The binder covers a patch of the YDG domain of SUVH1, a histone H3 lysine-9 methyltransferase from Arabidopsis thaliana. There a helix, neighboring strands and connecting loops present a mixture of charged and hydrophobic side chains.

Target sequence: GIVPGVEIGDVFFFRFEMCLVGLHSPSMAGIDYLVVKGETEEEPIATSIVSSGYYDNDEGNPDVLIYTGQGGNADKDKQSSDQKLERGNLALEKSLRRDSAVRVIRGLKEASHNAKIYIYDGLYEIKESWVEKGKSGHNTFKYKLVR

The binder is a 126-residue nanobody, starting from this sequence: QVQLQESGGGLVQAGGSLRLSCAASGRDLELYDMGWYRQAPGKEREFVATIDLVGDTEYADSVKGRFTISRDNAKNTVYLQMNSLKPEDTAVYYCAAVLYRRGGRSPTDEDYYDYWGQGTQVTVSS

Modelled complex:
């Protein structure tokens, strides 16, 4: 949901700043979620994601984001196993089914000093989800988010 | 594109059991949400059961407690175990699948699914 005092375009220099204001709590994970009571059992619901900026946009439309799920990386630069529908990935899937909005933060690198900044990009709705094989041949979860 | 083929239909006496199978080719079913629908003569196709890619299931009220949907991703097959069959269960049963799951649509709605099998006849005699 909306975080009081945080506006679209607000810039953050560190992940912990986003935790302090309630925008995104995990220090390393790209998907934040809460566990809520469902009809029969507790289920995770996604609250925010950190995206790698404009490289995740689909079709050149700045209002559409194709987000890749997490997991399956024994090497940070290379997927070595299938992603699983658990934790953050499951939270995104449940948010799709509930039509629950997700805060999007974009991580960007400044070219001259290789410094990373984070920009709050507002609320998005998850419109679609699917699984596809990545370049390594392993299953990767994909989520289409639309502002 | 995934292609779906149902089997296991036939004639069974009321109170009996039958197991339907839905075999897929062309794509791995583990990536899909799956469902079973049925259509009796002169009626519209109706929801029976659905199972998502993590195994969460939903059933029509008319079949709860009697039917069980399951999936075996290693065999690329989805099953519908039908117990305590009634003459009202007589219908052509269709397997359905979707890869791109869309928000705002329910897995119990027919338009949620993009791919359909040809159907298998189940006839329950009194």
């Amino acid at each position: 949901g909306i975080v009081p005092g945080v506006e679209i375009g607000d810039v953050f220099f560190f992940r912990f700043e986003m935790c302090l204001v309630g925008l995104h709590s995990p220090s390393m994970a790209g998907i934040d979620y809460l566990v809520v009571k469902g009809e029969t059992e507790e289920e995770p619901i996604a609250t925010s994601i950190v995206s790698s900026g404009y490289y995740d946009n689909d079709e050149g439309n700045p209002d559409v984001l194709i987000y890749t799920g997490q997991g399956g990386n024994a090497d940070k630069d290379k997927q070595s196993s299938d992603q699983k529908l658990e934790r953050g990935n499951l939270a995104l899937e449940k948010s799709l089914r509930r039509d629950s909005a997700v805060r999007v933060i974009r991580g960007l690198k400044e070219a001259s000093h290789n410094a990373k900044i984070y920009i709050y990009d507002g609320l998005y709705e998850i419109k679609e989800s699917w699984v596809e094989k990545g370049k390594s041949g392993h299953n990767t979860f994909k989520y289409k988010l639309v502002r | 594109q995934v292609q779906l083929q149902e089997s296991g239909g036939g004639l069974v006496q009321a109170g009996g059991s039958l197991r339907l199978s839905c075999a897929a080719s062309g794509r791995d079913l583990e990536l899909y949400d799956m469902g079973w629908y049925r259509q009796a003569p002169g009626k519209e196709r109706e929801f029976v059961a659905t199972i998502d890619l993590v195994g969460d299931t939903e059933y029509a009220d008319s079949v709860k407690g009697r039917f069980t949907i399951s999936r075996d991703n290693a065999k690329n097959t989805v099953y519908l175990q039908m117990n305590s069959l009634k003459p009202e269960d007589t219908a052509v049963y269709y397997c359905a699948a979707v890869l791109y799951r869309r928000g705002g649509r329910s897995p119990t709605d027919e338009d949620y699914y993009d791919y359909w099998g040809q159907g298998t006849q189940v006839t329950v005699s009194s």

Residues are numbered sequentially along each chain, not by an antibody scheme, and mutations always belong to the binder. Every structure and every shift in binding here comes from computation, not measurement. The starting design, our first running best, has no reliably modelled pose on the target.

## Variant 1

True or false: D56Y, in CDR2, would cost the binder some predicted binding.

Prediction: False; binding is about the same. Trading a negative charge for an aromatic ring leaves the pose unresolved, and the mutation is not kept.

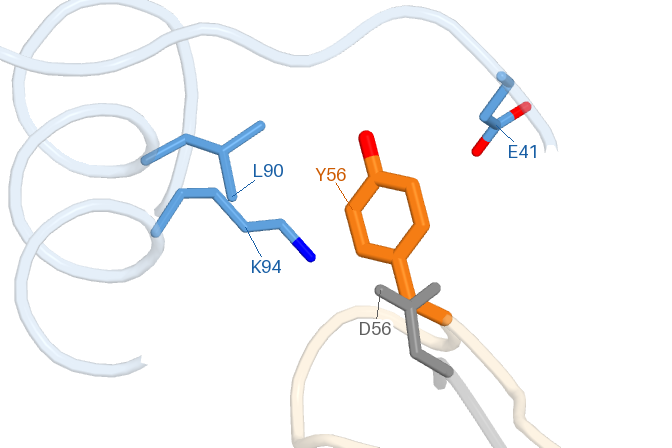
D56Y with target E41, L90 and K94, showing the old side chain in gray, the new in orange and target residues in blue. The close-ups each come from a single predicted structure, whose polar contacts are dashed; the description keeps to bonds found in a majority of the models.

## Variant 2

Do V54I in CDR2 and R102Y in CDR3 together help, hurt or make no difference?

Prediction: They hurt. One enlarges a branched hydrophobic side chain and the other removes a positive charge, but without a dependable pose, no contact explains the loss.

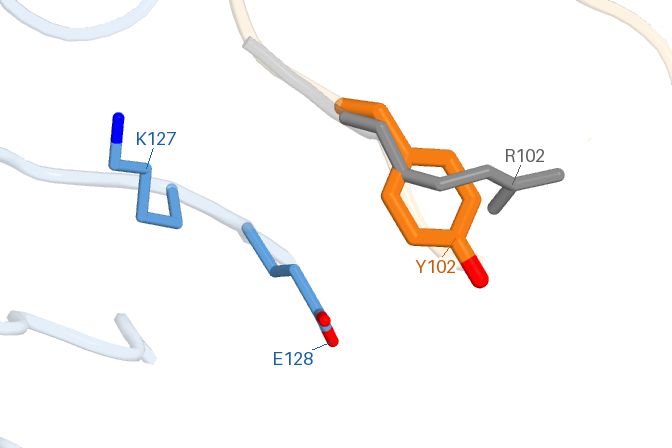
R102Y with target K127 and E128.

## Variant 3

Which direction does binding move with V54Q in CDR2 plus Y100I and G104R in CDR3?

Prediction: Downward. Position 54 turns polar, 100 loses its ring, and 104 exchanges flexibility for charge. The pose stays uncertain, and their effects cannot be separated.

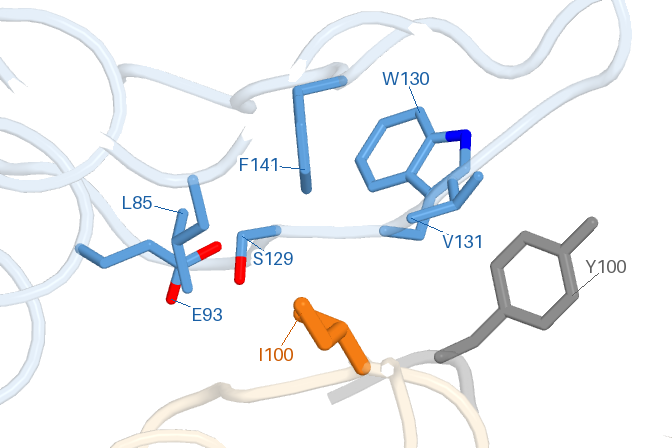
Y100I with target L85, E93, W130 and F141, the old binder laid onto the new pose.

## Variant 4

True or false: G104H, in CDR3, would weaken predicted binding.

Prediction: False; binding is retained. The loop apparently tolerates a ring in place of glycine, though no clear pose emerges. The start remains the running best.

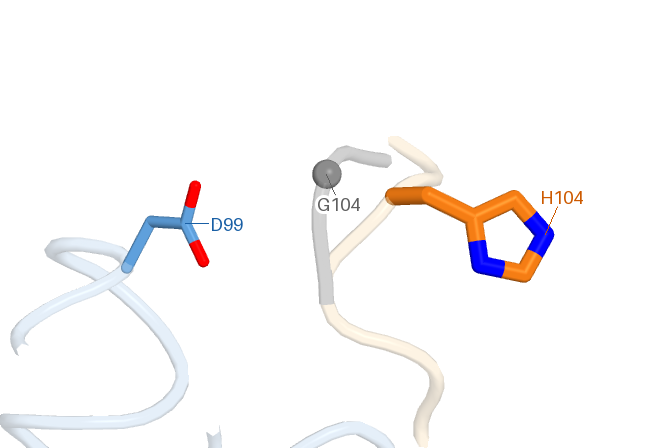
G104H with target D99.

## Variant 5

How would you rate D28Q in CDR1 with L53F in CDR2: helpful, harmful or neutral?

Prediction: Harmful. An acid becomes a neutral amide and a leucine becomes a bulkier aromatic, but the binder's placement is too uncertain to show which matters.

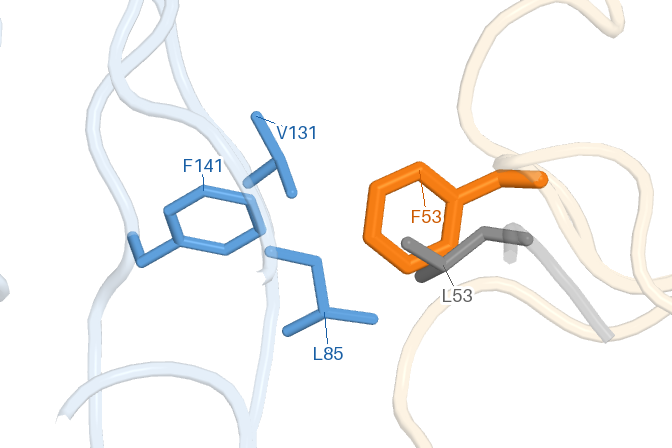
L53F with target L85, V131 and F141.

## Variant 6

Which way does binding go with R101T, in CDR3?

Prediction: Probably downward. Arginine's reach or charge may be useful here, although neither design offers trustworthy contacts to support that inference.

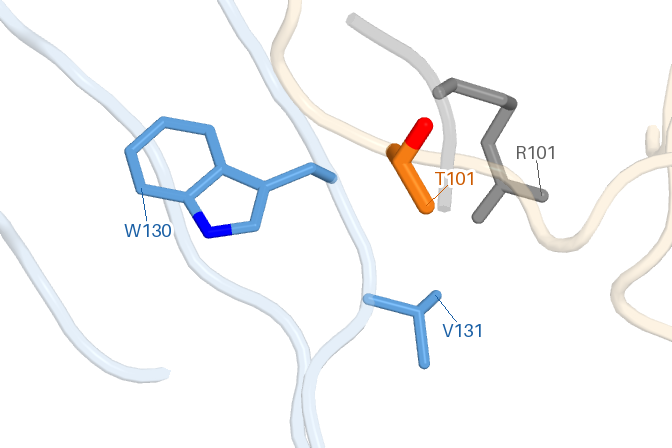
R101T with target W130 and V131, the old binder laid onto the new pose.

## Variant 7

True or false: L31Y in CDR1 with Y100R in CDR3 would sacrifice some predicted binding.

Prediction: False; the design gains binding and becomes the running best. A credible pose now appears. Binder Y31 rests against target V131, N139 and F141 and hydrogen-bonds to N139. Binder R100 forms a salt bridge with target E128 and lies against W130.

A ring suits the largely hydrophobic patch, while arginine can pair with an acid and lay its long side chain along an aromatic neighbor. Either mutation could drive the gain, and both are carried forward.

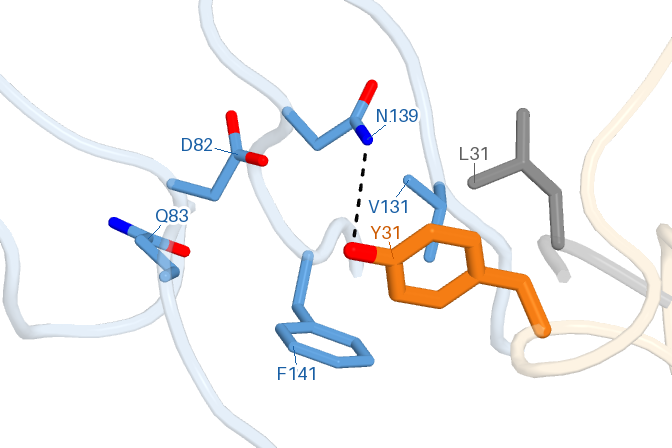
L31Y with target D82, Q83, V131, N139 and F141.

## Variant 8

Do V54W, R100L and R102K together help, hurt or change nothing?

Prediction: They hurt badly, and the pose becomes uncertain. In the running best, binder V54 touches target L85, while binder R100 and R102 both meet target E128. Leucine cannot keep the salt bridge from position 100, and tryptophan may crowd position 54, but neither explanation is isolated.

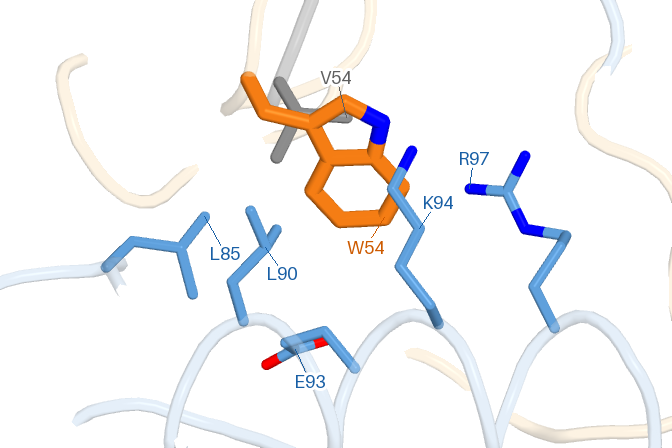
V54W with target L85, L90, E93, K94 and R97.

## Variant 9

Where does binding move with D33E in CDR1 and R100W in CDR3?

Prediction: Downward. Binder D33 forms a salt bridge with target R97, whereas the longer E33 finds no lasting partner. Binder W100 gives up the bridge to target E128 and, in a shifted pose, meets target L85, E93, V131 and F141, with a backbone hydrogen bond to V131. Binder L53 also loses its packing. The new contacts apparently cannot repay these losses.

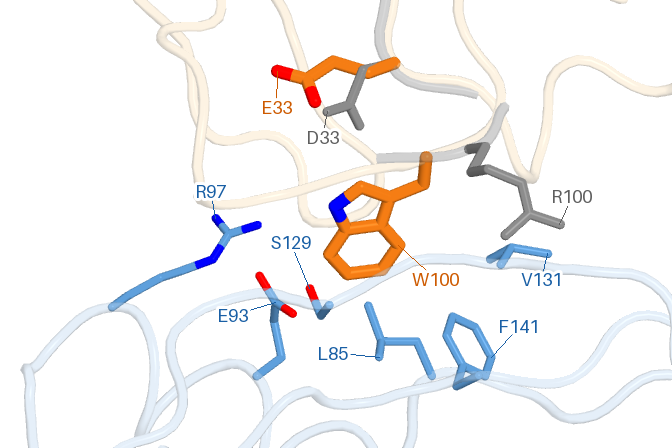
R100W and D33E with target L85, E93, R97, V131 and F141, the old binder laid onto the new pose.

## Variant 10

True or false: L53F, V54L and R101H together would reduce predicted binding.

Prediction: True, binding drops, and no dependable pose remains. In the running best, binder L53 and V54 touch target L85, while binder R101 forms a salt bridge with target E93 and hydrogen-bonds to S129. Histidine, shorter and mostly uncharged, seems a poor substitute, though the CDR2 mutations may contribute.

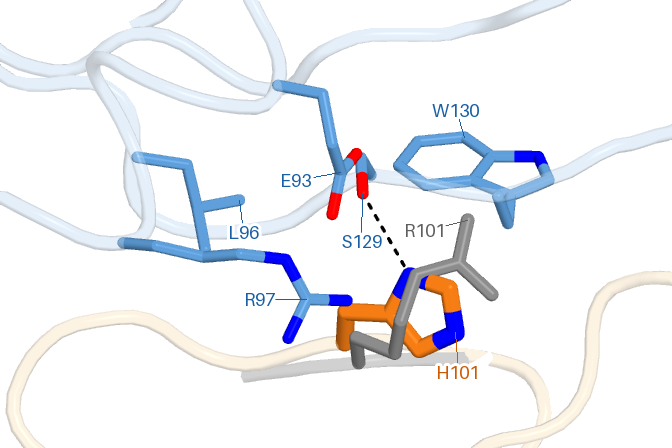
R101H with target E93, R97 and S129.

## Variant 11

Rate Y31F: helps, hurts or neutral?

Prediction: Neutral. Phenylalanine keeps the packing against target V131, N139 and F141 but lacks tyrosine's hydroxyl, and the hydrogen bond to N139 disappears. This suggests the ring matters more than that bond. The running best keeps Y31.

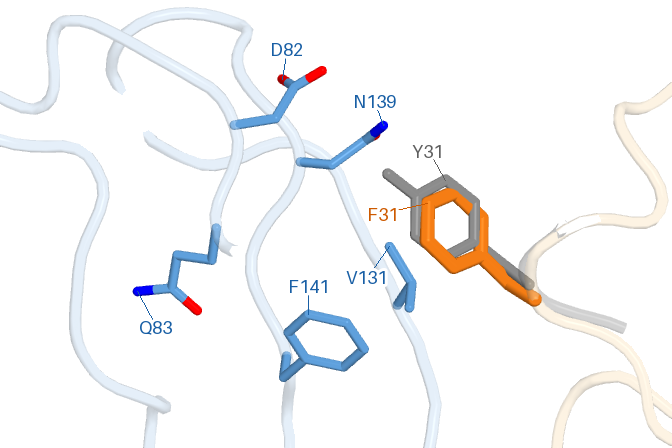
Y31F with target V131, N139 and F141.

## Variant 12

Which direction does binding take with E30S, Y31F and R101H?

Prediction: Downward, with the pose no longer clear. Binder E30 has no persistent target contact in the running best, and Y31F alone is tolerated. Suspicion therefore falls on R101H, which replaces the arginine paired with target E93, although it is not tested alone.

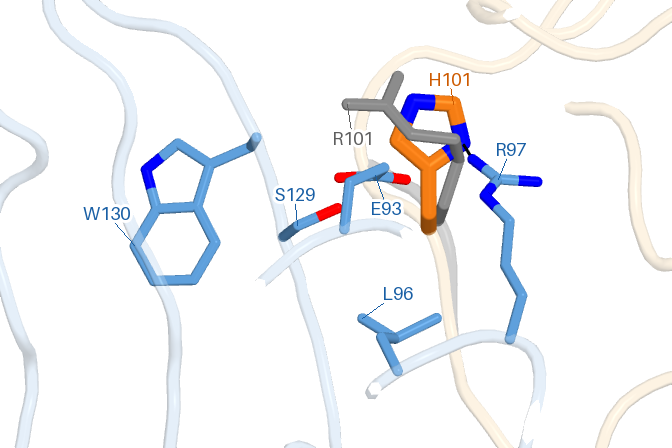
R101H with target E93, L96, R97, S129 and W130.

## Variant 13

True or false: V54L in CDR2 with G103R and D111S in CDR3 would cost some predicted binding.

Prediction: False; binding improves, and all three enter the running best. Binder L54 keeps valine's contact with target L85 and also reaches E93 and K94 on the helix. Binder R103 preserves glycine's backbone hydrogen bond to target K127, while adding packing against L96 and salt bridges to D99 and E125.

These additions plausibly outweigh the nearby positive charge of target K127 and the loss of binder Y31's hydrogen bond. Binder position 111 has no stable contact before or after. No single mutation can claim the gain.

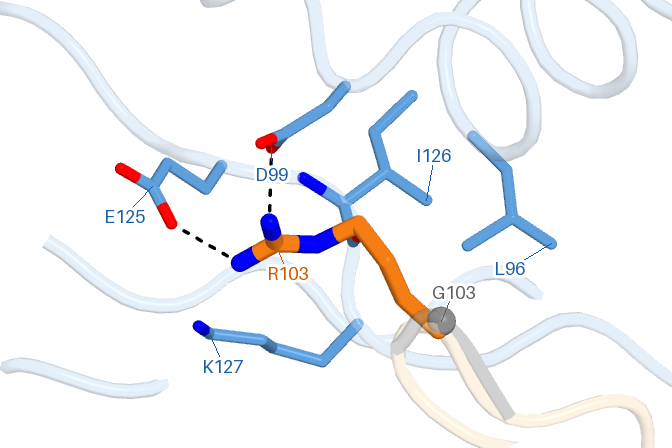
G103R with target L96, D99, E125, I126 and K127.

## Variant 14

Is L53F with G55R, both in CDR2, helpful, harmful or neutral?

Prediction: Very harmful, and the binder can no longer be placed reliably. In the running best, binder L53 fits against target L85 and E93, while binder G55 has no consistent contact. The extra bulk may not fit, or the loop may need glycine's flexibility.

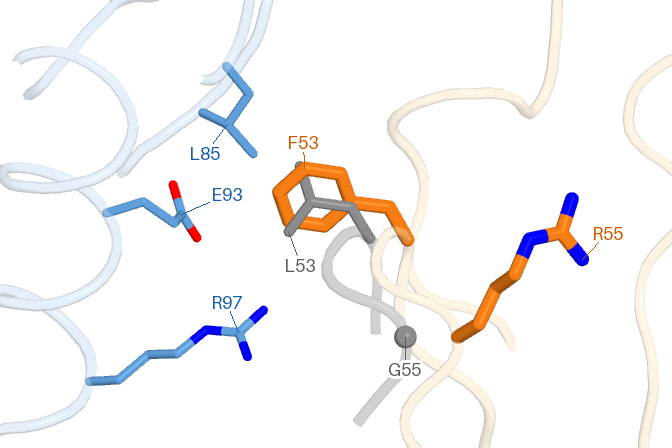
L53F and G55R with target L85, E93 and R97.

## Variant 15

Which way do D52Q in CDR2 and R101L in CDR3 move binding?

Prediction: Downward. Binder D52's salt bridge with target R97 becomes a hydrogen bond from glutamine. Binder L101 keeps the backbone bond to target S129 and touches L96 and R97, but loses the bridge to E93 and arginine's additional hydrogen bond to S129. Losing charge pairing along the helix is a likely cause.

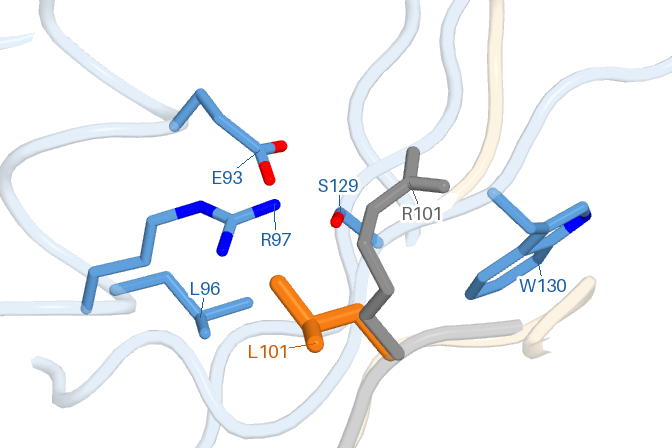
R101L with target E93, L96, R97 and S129.

## Variant 16

True or false: V98T, in CDR3, would lower predicted binding.

Prediction: False; binding rises, making this the running best. Neither valine nor the similarly sized but polar threonine holds a contact with the target, so the effect is presumably indirect, perhaps through loop shape.

Elsewhere, binder D28 gains a hydrogen bond to target N139, and binder E30 and D56 gain salt bridges to target K84 and R97, respectively. Binder D33 loses its bridge to target R97, and binder D52 and L53 lose some packing.

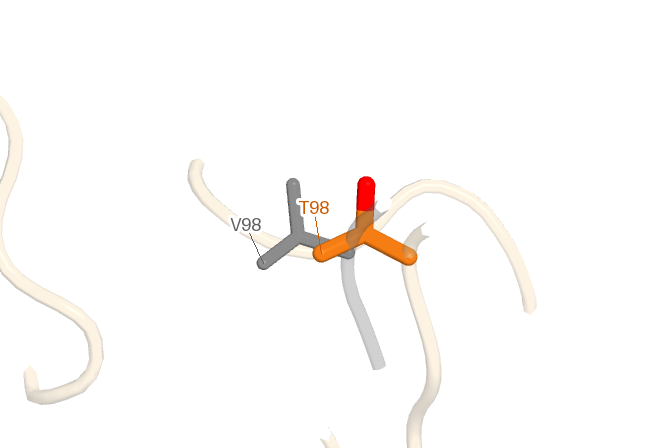
V98T, with no target residue close enough to be drawn.

## Variant 17

Does R102Y on its own help, hurt or leave binding unchanged?

Prediction: It hurts. In the running best, binder R102 both touches target E128 and forms a salt bridge with it. Tyrosine keeps only the packing, suggesting that the charge matters. The recently gained contacts of binder D28 and D56 also vanish, and a new backbone bond from binder L99 to target V131 apparently does not compensate.

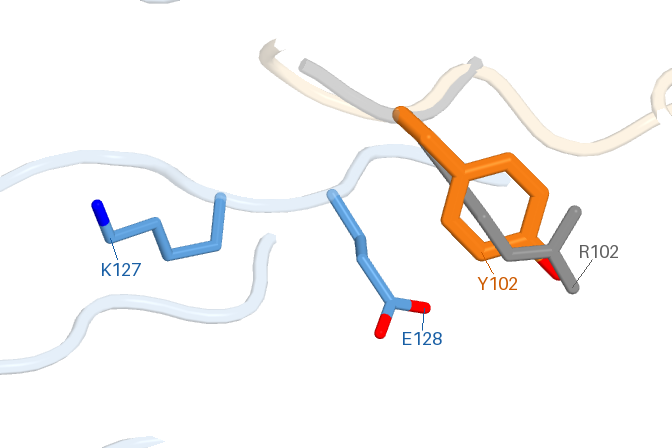
R102Y with target K127 and E128.

## What the predictions favor

The best design overall is variant 16, carrying L31Y, V54L, V98T, Y100R, G103R and D111S. It is predicted to bind far better than the start, with moderate confidence in its modelled interface.

Final sequence: QVQLQESGGGLVQAGGSLRLSCAASGRDLEYYDMGWYRQAPGKEREFVATIDLLGDTEYADSVKGRFTISRDNAKNTVYLQMNSLKPEDTAVYYCAATLRRRRGRSPTDESYYDYWGQGTQVTVSS

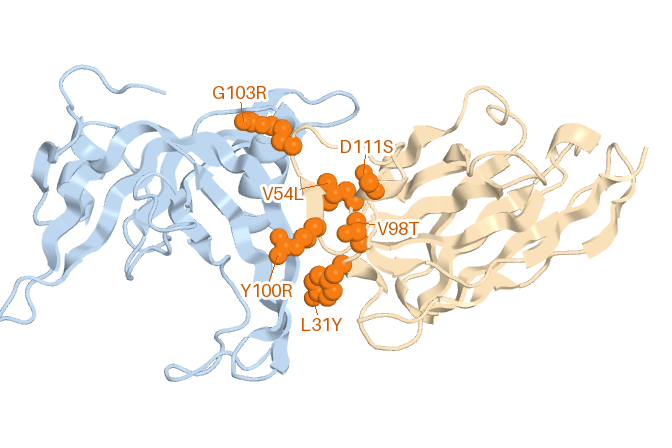
The whole final complex, with the target pale blue, the binder pale orange and side chains that differ from the start as orange spheres.

The predictions favor an arginine-rich CDR3 facing the target's acids. Binder R100 and R102 pair with target E128, binder R101 with target E93, and binder R103 with target D99. Backbone hydrogen bonds to target K127 and S129 align this loop with a strand.

The other loops supply packing and the opposite charge. Binder position 31 suits an aromatic ring, tyrosine or phenylalanine, against target V131 and F141. Leucines at binder positions 53 and 54 cover target L85, with L54 reaching the helix. Acids at binder positions 52 and 56 meet target R97, and another at 30 meets target K84. Threonine is favored over valine at binder position 98, despite having no steady target contact.

The predictions discourage replacing the arginines at binder positions 100 to 102 or disturbing the acids that face target R97. They also argue against bulky aromatics at 53 and 54 or arginine at 55, though those mutations, like the changes to the acids, fare poorly in combinations and are never tried alone.